Scientist: How does the starting antibody Fv sit on its target, a DUF4219 domain-containing protein from Austropuccinia psidii MF-1?

Target: MLEKSTETKELNIPTLDGSNYSQWHIRMKIHLQSKDLLDVCEKPLSEDANTTAASKWKKASHEAINIIISRISDRVFLEVVNPTTTEKADLLWSKIKNQYASV

Starting design: VH: QVQLVQSGAEVKKPGASVKLSCKASGFPRKNYFISWVRQAPGQGLEWMGEIFLLFKATNYAQKFQGRVTITADTSTSTAYMELSSLRSEDTAVYYCARAPFMIFGGPGFLRSNGFDSWGQGTLVTVSS VL: DIQMTQSPSSLSASVGDKVTITCHASQGIDDALAWYQQKPGKAPKPLIYAADTLESGVPSRFSGGGSGADYTLTISSLQPEDFATYYCQQYYSTPWTFGQGTKVEIK

Predicted complex (target, then binder):
Amino acid sequence: MLEKSTETKELNIPTLDGSNYSQWHIRMKIHLQSKDLLDVCEKPLSEDANTTAASKWKKASHEAINIIISRISDRVFLEVVNPTTTEKADLLWSKIKNQYASV
Amino acid sequence: QVQLVQSGAEVKKPGASVKLSCKASGFPRKNYFISWVRQAPGQGLEWMGEIFLLFKATNYAQKFQGRVTITADTSTSTAYMELSSLRSEDTAVYYCARAPFMIFGGPGFLRSNGFDSWGQGTLVTVSS
Amino acid sequence: DIQMTQSPSSLSASVGDKVTITCHASQGIDDALAWYQQKPGKAPKPLIYAADTLESGVPSRFSGGGSGADYTLTISSLQPEDFATYYCQQYYSTPWTFGQGTKVEIK
């Protein structure tokens, strides 16, 4: 079916288009928290993480990235999605904040 | 309604080229892949290549490198596949198929996923 | 390239039978596996992605399983509309490759 955007759309998370960061951010944050995925967006992997913790972080990071990308416009996608931000959720989250948090 | 609609059947002679189209409709965004997959009579499915619709980035199966060209018009959500130097073994039904952008597996950028929509197929017959 | 091998190549079954089709990848693919159903003259129909997740509208008698390099498609109680050819496909790394297909025929 669609790239799972139906699930996040049903939770009324708007598509980020550069004019609605505050609305998008609040709802996306709540959704990510409900899935225990907010920490990987807000904190980098600990430098002391063992292989098990690193694997768990990477899996959670990818899941968070897929959820975030499901609710961004094509224009935002072009601005924030690159090889680095598709590997680490905290980098994608911070790049979106840096690009769109100012009104 | 989401759908992929392909151009009509073609009959070609050996040595010619064919260009097929695939128009996607009903998808709200354009950050996805269109792949071309062919099926010779009585045979299985063979992936030929893909294009990421938003960026027009392409990736081809090595078997078809140099003979296949995949292009797109992002504004109309239409992908094209051109196969050159046709031979009789290129006789097949050619499908387009959509895969959403998903982060899965190893590191990288512009990943494919499983196909969640298929076109109706276009028969290309190559005969002398 | 990741080779996908399905077993069996064909089978005959009756309505109500349980059918299991296997798919072996030449390396681990981390659940990046899809299943498709194809009827003669028709495009493949998506059934399952991520090894075990049913596509929308697919009847619950279909299920997927397995991990690593070995995966299964199970039809718990075969219906008349399920007589078709089934393909697995990996999307772990390019080129995306398909199994050779398993034809399920009426006994």
């Amino acid at each position: 079916m669609l790239e799972k955007s139906t699930e996040t759309k049903e939770l009324n998370i708007p598509t980020l288009d550069g004019s609605n960061y505050s609305q998008w951010h609040i709802r996306m944050k709540i959704h990510l928290q409900s899935k225990d995925l907010l920490d990987v967006c807000e904190k980098p992997l600990s430098e002391d993480a063992n292989t098990t913790a690193a694997s768990k972080w990477k899996k959670a990071s990818h899941e968070a990235i897929n959820i975030i990308i499901s609710r961004i416009s094509d224009r935002v996608f072009l601005e924030v999605v690159n090889p680095t931000t598709t590997e680490k959720a905290d980098l994608l989250w911070s790049k979106i904040k840096n690009q769109y948090a100012s009104v | 309604q989401v759908q992929l609609v392909q151009s009509g059947a073609e009959v070609k002679k050996p040595g010619a080229s064919v260009k097929l189209s695939c128009k996607a409709s009903g998808f709200p965004r354009k950050n996805y892949f269109i792949s071309w997959v062919r099926q010779a009579p009585g045979q299985g499915l063979e992936w030929m290549g893909e294009i990421f619709l938003l960026f027009k980035a392409t990736n081809y199966a090595q078997k078809f490198q140099g003979r296949v060209t995949i292009t797109a018009d992002t504004s109309t959500s239409t992908a094209y596949m051109e196969l050159s130097s046709l031979r009789s073994e290129d006789t097949a039904v050619y499908y387009c198929a959509r895969a959403p952008f998903m982060i899965f597996g190893g590191p990288g950028f512009l990943r494919s996923n499983g196909f969640d929509s298929w076109g109706q197929g276009t028969l290309v017959t190559v005969s002398s | 390239d990741i080779q996908m091998t399905q077993s069996p190549s064909s089978l005959s079954a009756s309505v109500g039978d349980k059918v299991t089709i296997t798919c072996h990848a030449s390396q681990g693919i981390d659940d990046a596996l899809a299943w498709y159903q194809q009827k003669p003259g028709k495009a493949p129909k998506p059934l399952i992605y991520a090894a075990d997740t049913l596509e929308s509208g697919v009847p619950s008698r279909f299920s997927g399983g397995g991990s690593g390099a070995d995966y299964t498609l199970t039809i718990s109680s075969l219906q008349p509309e399920d007589f078709a050819t089934y393909y697995c496909q990996q999307y772990y790394s390019t080129p995306w490759t398909f199994g050779q297909g398993t034809k399920v025929e009426i006994k």

Colleague: Mostly through its heavy chain (HC) loops, which lie on a largely helical surface, with little contact from the light chain (LC). Numbering runs sequentially along each chain, and residues without a chain label belong to the target. All structures and binding outcomes here are computed, not measured.

Scientist: HC R29, in CDR-H1, forms a salt bridge with E3 and a hydrogen bond to the S70 backbone. Would R29→Y tighten or loosen the grip?

Colleague: Loosen it greatly, the prediction says. No reliable pose emerges. Tyrosine probably cannot replace arginine's charge and flexible hydrogen bonding.

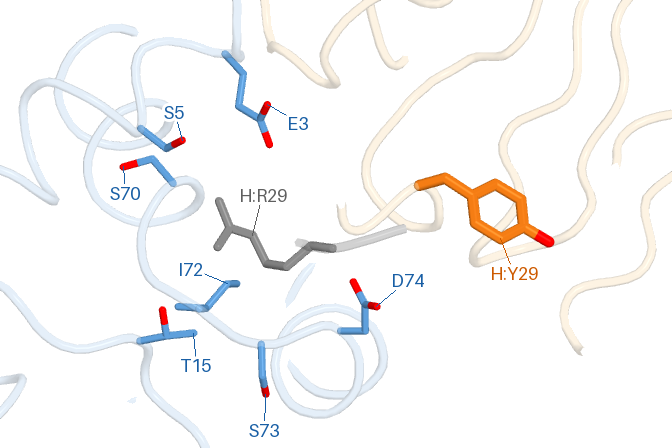
HC R29→Y is overlaid on the earlier pose near E3, S70 and D74, with the old side chain gray, the new orange and target residues blue. The close-ups each come from a single predicted structure, whose polar contacts are dashed; the text follows the consensus of the predictions, so the two can differ.

Scientist: HC M102, in CDR-H3, rests against N66. Claim: M102→N binds better than the reference, our best design so far. Agree or disagree?

Colleague: Disagree; it is predicted to bind far worse, with no dependable placement. Shorter, polar asparagine may lose the packing that methionine provides.

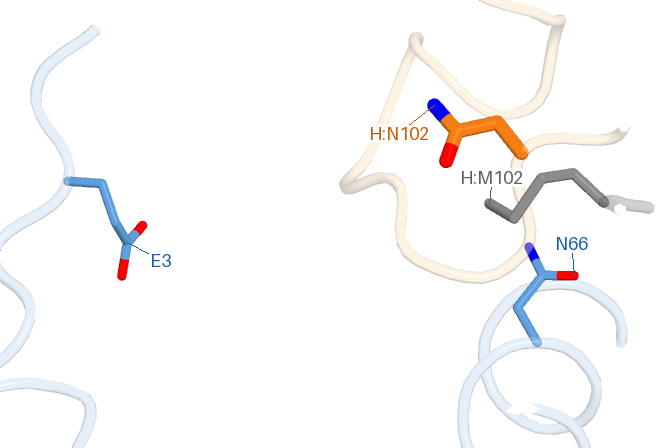
HC M102→N is shown with E3 and N66.

Scientist: HC L54, in CDR-H2, touches D74, F77 and L78. Could you check whether L54→V gives the target a stronger partner?

Colleague: No, a weaker one in the model, and its pose is uncertain. Valine is still hydrophobic but may be too short for this patch.

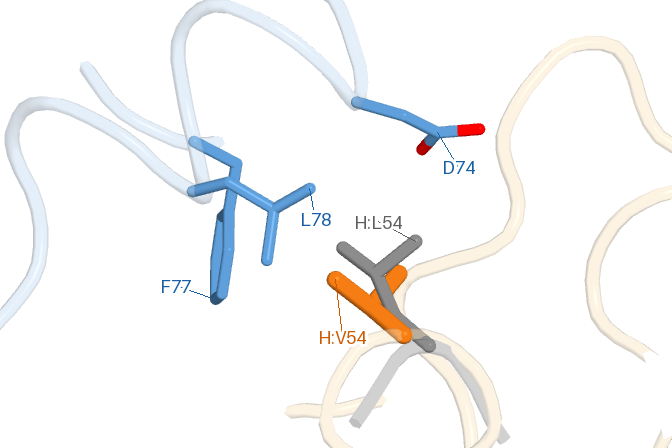
HC L54→V is shown with D74, F77 and L78.

Scientist: HC F27, in CDR-H1, leans on L2. Would F27→I tighten or loosen the grip?

Colleague: Tighten it, by prediction, so this becomes the reference. Isoleucine makes no lasting target contact, but HC R29 gains hydrogen bonds to the I69 and I72 backbones, packs against S70 and is no longer close to positively charged R71. Removing the ring may let the loop seat that arginine better.

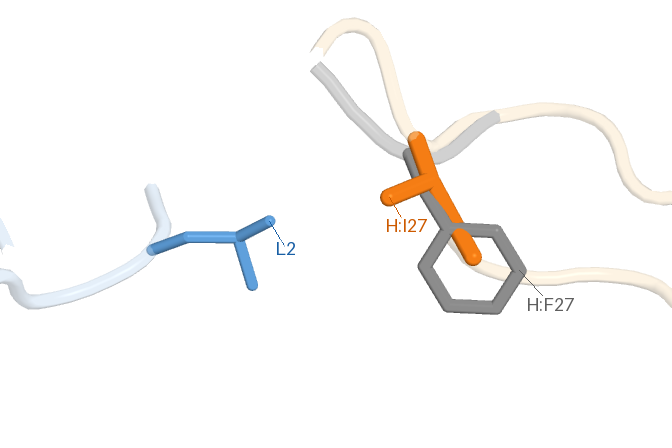
HC F27→I is shown with L2.

Scientist: HC F101, in CDR-H3, lies against I69 and F77. Claim: F101→G binds better. Agree?

Colleague: Disagree; computed binding is much worse, with no trustworthy pose. Glycine likely leaves a hydrophobic gap and makes the loop floppier.

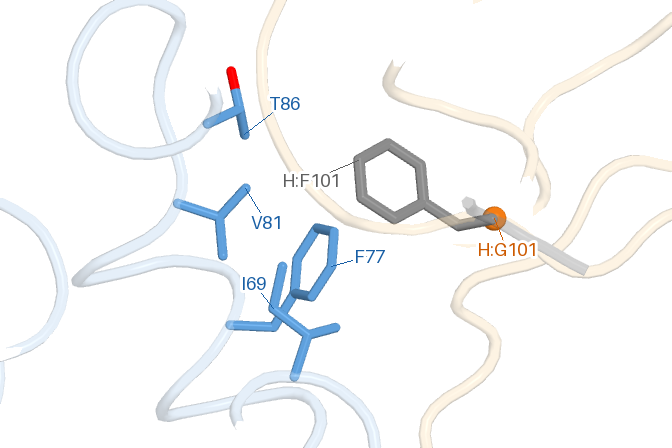
HC F101→G is overlaid on the earlier pose near I69 and F77.

Scientist: HC I103 touches H62, N66 and T86, and its backbone hydrogen-bonds to N66. Does I103→V make a stronger partner?

Colleague: No, an equivalent one is predicted, so isoleucine stays. Valine loses the packing against N66 but keeps the other contacts, which apparently suffice.

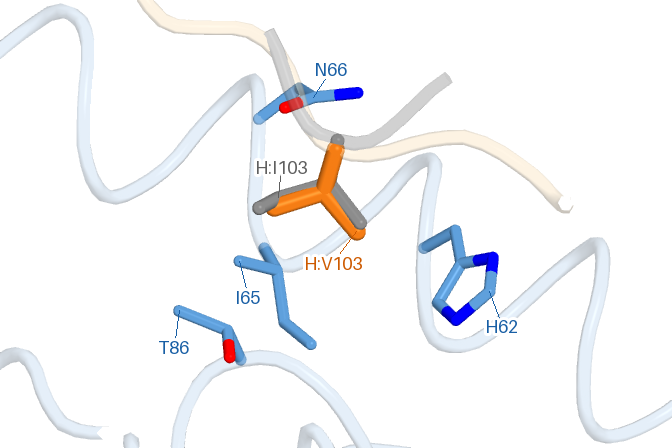
HC I103→V is shown with H62, N66 and T86.

Scientist: HC N31, in CDR-H1, contacts F77. Would N31→I tighten or loosen the grip?

Colleague: Tighten it, in the model, and the replacement carries forward. Isoleucine still meets F77, and a nonpolar side chain plausibly suits that ring better. Elsewhere, HC P100, HC D116 and LC Y49 pick up packing against K4, while HC R29 loses its bond to S70, so the benefit may not be purely local.

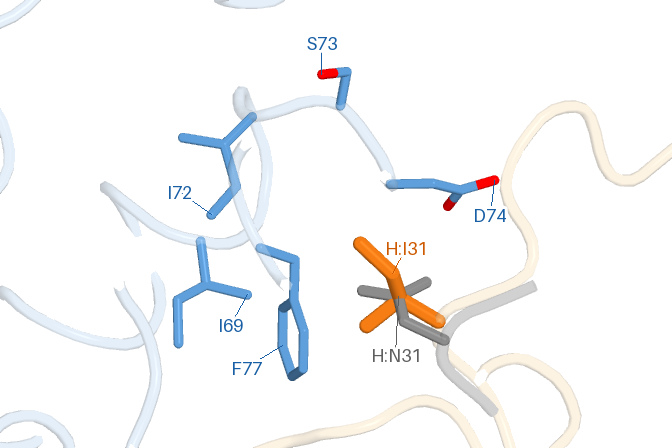
HC N31→I is shown with I72, D74 and F77.

Scientist: With HC I31 now against F77, I claim I31→P binds better still. Agree?

Colleague: Disagree; predicted binding falls sharply and the pose is unresolved. Proline is also nonpolar, but unlike asparagine or isoleucine it locks the backbone and lacks an amide hydrogen, which may distort the loop.

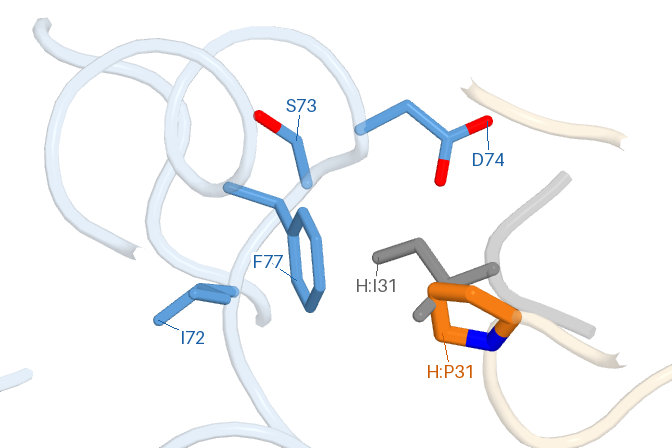
HC I31→P is shown with D74 and F77.

Scientist: HC F52, in CDR-H2, also meets F77. Could you check whether F52→I makes a stronger partner?

Colleague: No, a far weaker one by prediction, with no convincing pose. Hydrophobicity alone seems insufficient; the ring's reach and flat face probably matter.

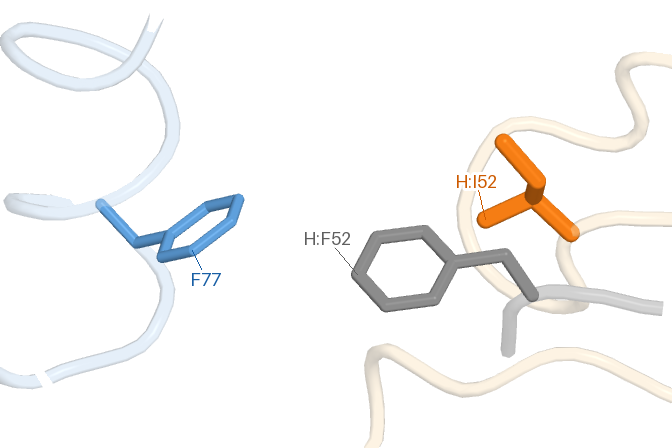
HC F52→I is shown with F77.

Scientist: HC N113, in CDR-H3, only grazes K4. Would N113→Y tighten or loosen the grip?

Colleague: Neither, likely, going by the model, so asparagine stays. Tyrosine also just brushes K4, and its extra bulk seems to find little use.

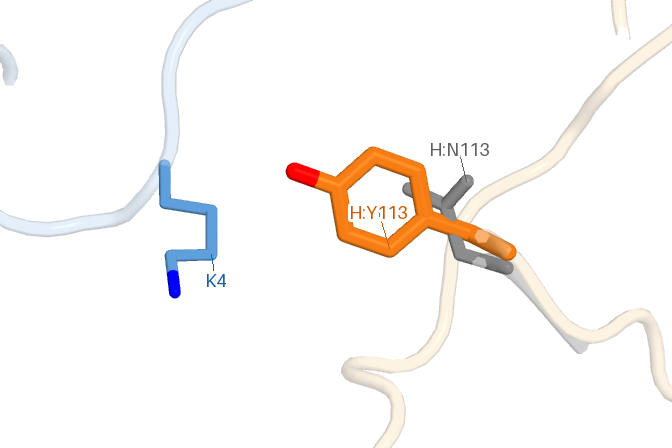
HC N113→Y is shown with K4.

Scientist: In this round's reference, HC I103 touches H62 and T86 and keeps its backbone bond to N66. Claim: I103→T binds better. Agree?

Colleague: Disagree; it is expected to bind worse. Threonine adds hydrogen bonds to H62 and N66 and keeps the backbone bond and T86 contact, but loses the packing on H62. Since similarly sized valine is tolerated, polarity is the likely problem: the new bonds may not repay the cost of stripping water from a hydroxyl.

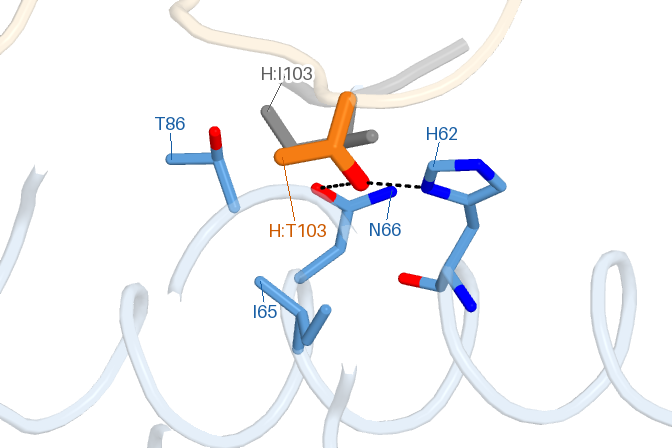
HC I103→T is shown with H62, N66 and T86.

Scientist: HC F55, in CDR-H2, sits against F77 and L78. Does F55→Y make a stronger partner?

Colleague: Yes, a stronger one as modelled, and it becomes the reference. Tyrosine keeps both contacts, while HC P100 leaves K4. No new hydrogen bond appears, so the contacts don't explain the gain.

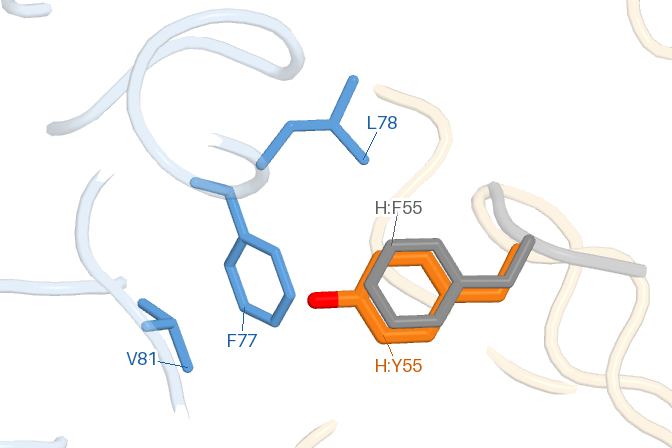
HC F55→Y is shown with F77, L78 and V81.

Scientist: LC L54, in CDR-L2, has no consistent target contact. Would L54→F tighten or loosen the grip?

Colleague: Neither, the prediction suggests, and leucine stays. Phenylalanine seems equally out of the target's reach.

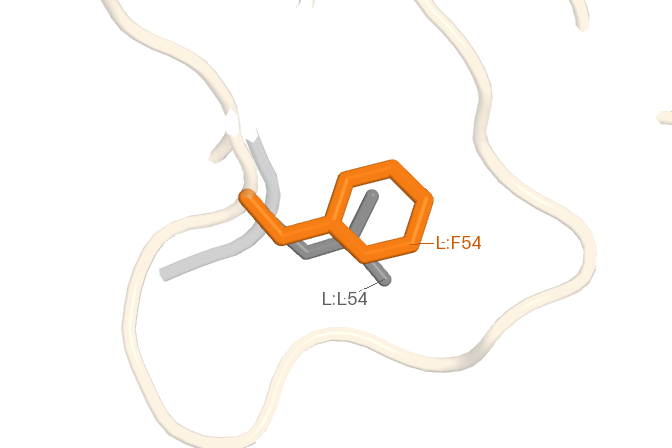
LC L54→F is shown with no target residue near enough to draw.

Scientist: HC F109, in CDR-H3, covers V81, N82, P83 and T86. Claim: F109→Y binds better. Agree?

Colleague: Disagree; it is predicted to be about equal, so phenylalanine stays. Tyrosine covers the same residues, and HC I103 regains packing against N66. The shared ring presumably does the work.

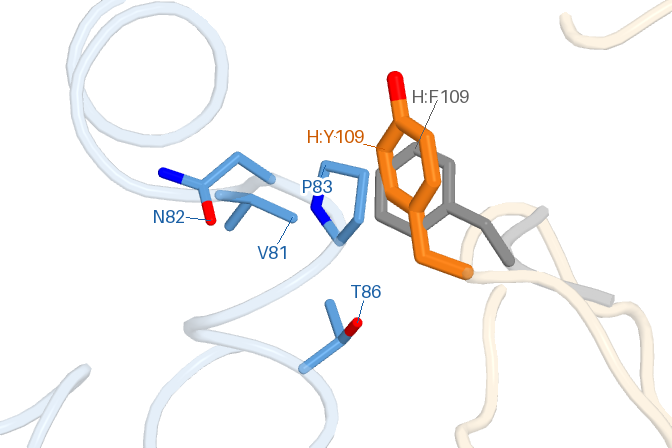
HC F109→Y is shown with V81, N82, P83 and T86.

Scientist: HC F104, in CDR-H3, makes only glancing contact with H62. Does F104→H make a stronger partner?

Colleague: Yes, a stronger one by prediction, and it is kept. Histidine's contact with H62 is just as faint, leaving the gain unexplained. A more polar ring might suit the edge of the interface, but that is a guess.

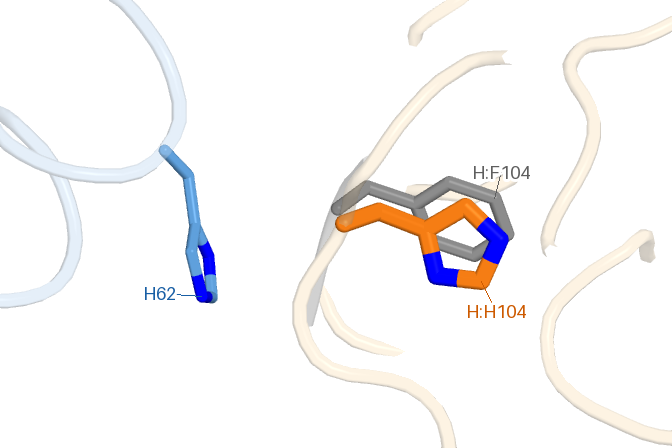
HC F104→H is shown with H62.

Scientist: LC D30, in CDR-L1, forms a salt bridge with K59. Would D30→Y tighten or loosen the grip?

Colleague: Neither, likely, in the model, so aspartate stays. The bridge disappears and tyrosine finds no stable contact, suggesting that this charge pair contributes little.

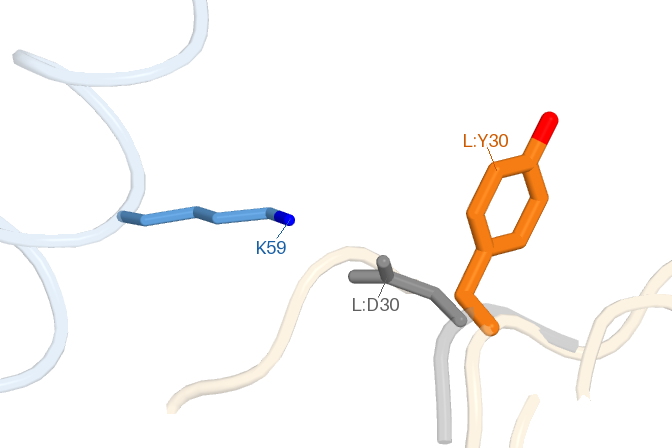
LC D30→Y is shown with K59.

Scientist: Which design comes out best overall?

Colleague: The one carrying HC F27→I, N31→I, F55→Y and F104→H. It has a confidently modelled interface and is predicted to bind far better than the start.

Final design: VH: QVQLVQSGAEVKKPGASVKLSCKASGIPRKIYFISWVRQAPGQGLEWMGEIFLLYKATNYAQKFQGRVTITADTSTSTAYMELSSLRSEDTAVYYCARAPFMIHGGPGFLRSNGFDSWGQGTLVTVSS VL: DIQMTQSPSSLSASVGDKVTITCHASQGIDDALAWYQQKPGKAPKPLIYAADTLESGVPSRFSGGGSGADYTLTISSLQPEDFATYYCQQYYSTPWTFGQGTKVEIK

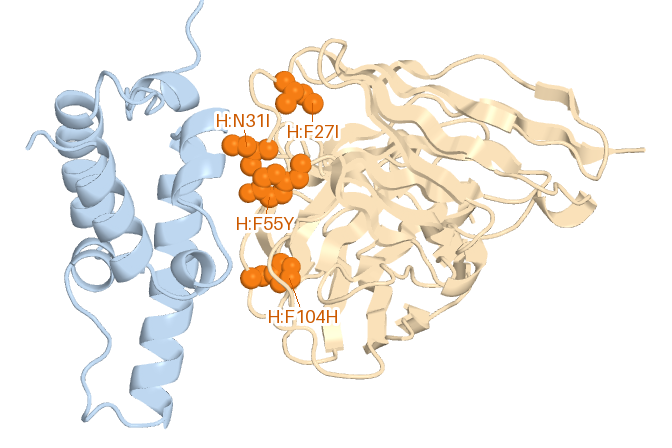
The final complex is shown with the target pale blue, the binder pale orange and side chains that differ from the start as orange spheres.

Scientist: So what does this target want from a binder?

Colleague: The predictions favor hydrophobic cover around F77 and neighboring I69 and L78: phenylalanine at HC 52 and 101, leucine at HC 54, isoleucine at HC 31 and tyrosine at HC 55. They favor arginine at HC 29, bonding to the target's backbone, with isoleucine nearby at HC 27.

Along CDR-H3, they favor methionine at 102 against N66, isoleucine or valine at 103, histidine at 104, and phenylalanine or tyrosine at 109 over the surface around V81 and P83. HC R111 also pairs with E87 in the final model, though no round tests it.

They argue against tyrosine at HC 29, proline at HC 31, smaller side chains at HC 52, 54 and 101, and the polar replacements tried at HC 102 and 103, even when these add hydrogen bonds. Adding aromatic bulk at the fringe, at HC 113, LC 30 or LC 54, brings no predicted gain.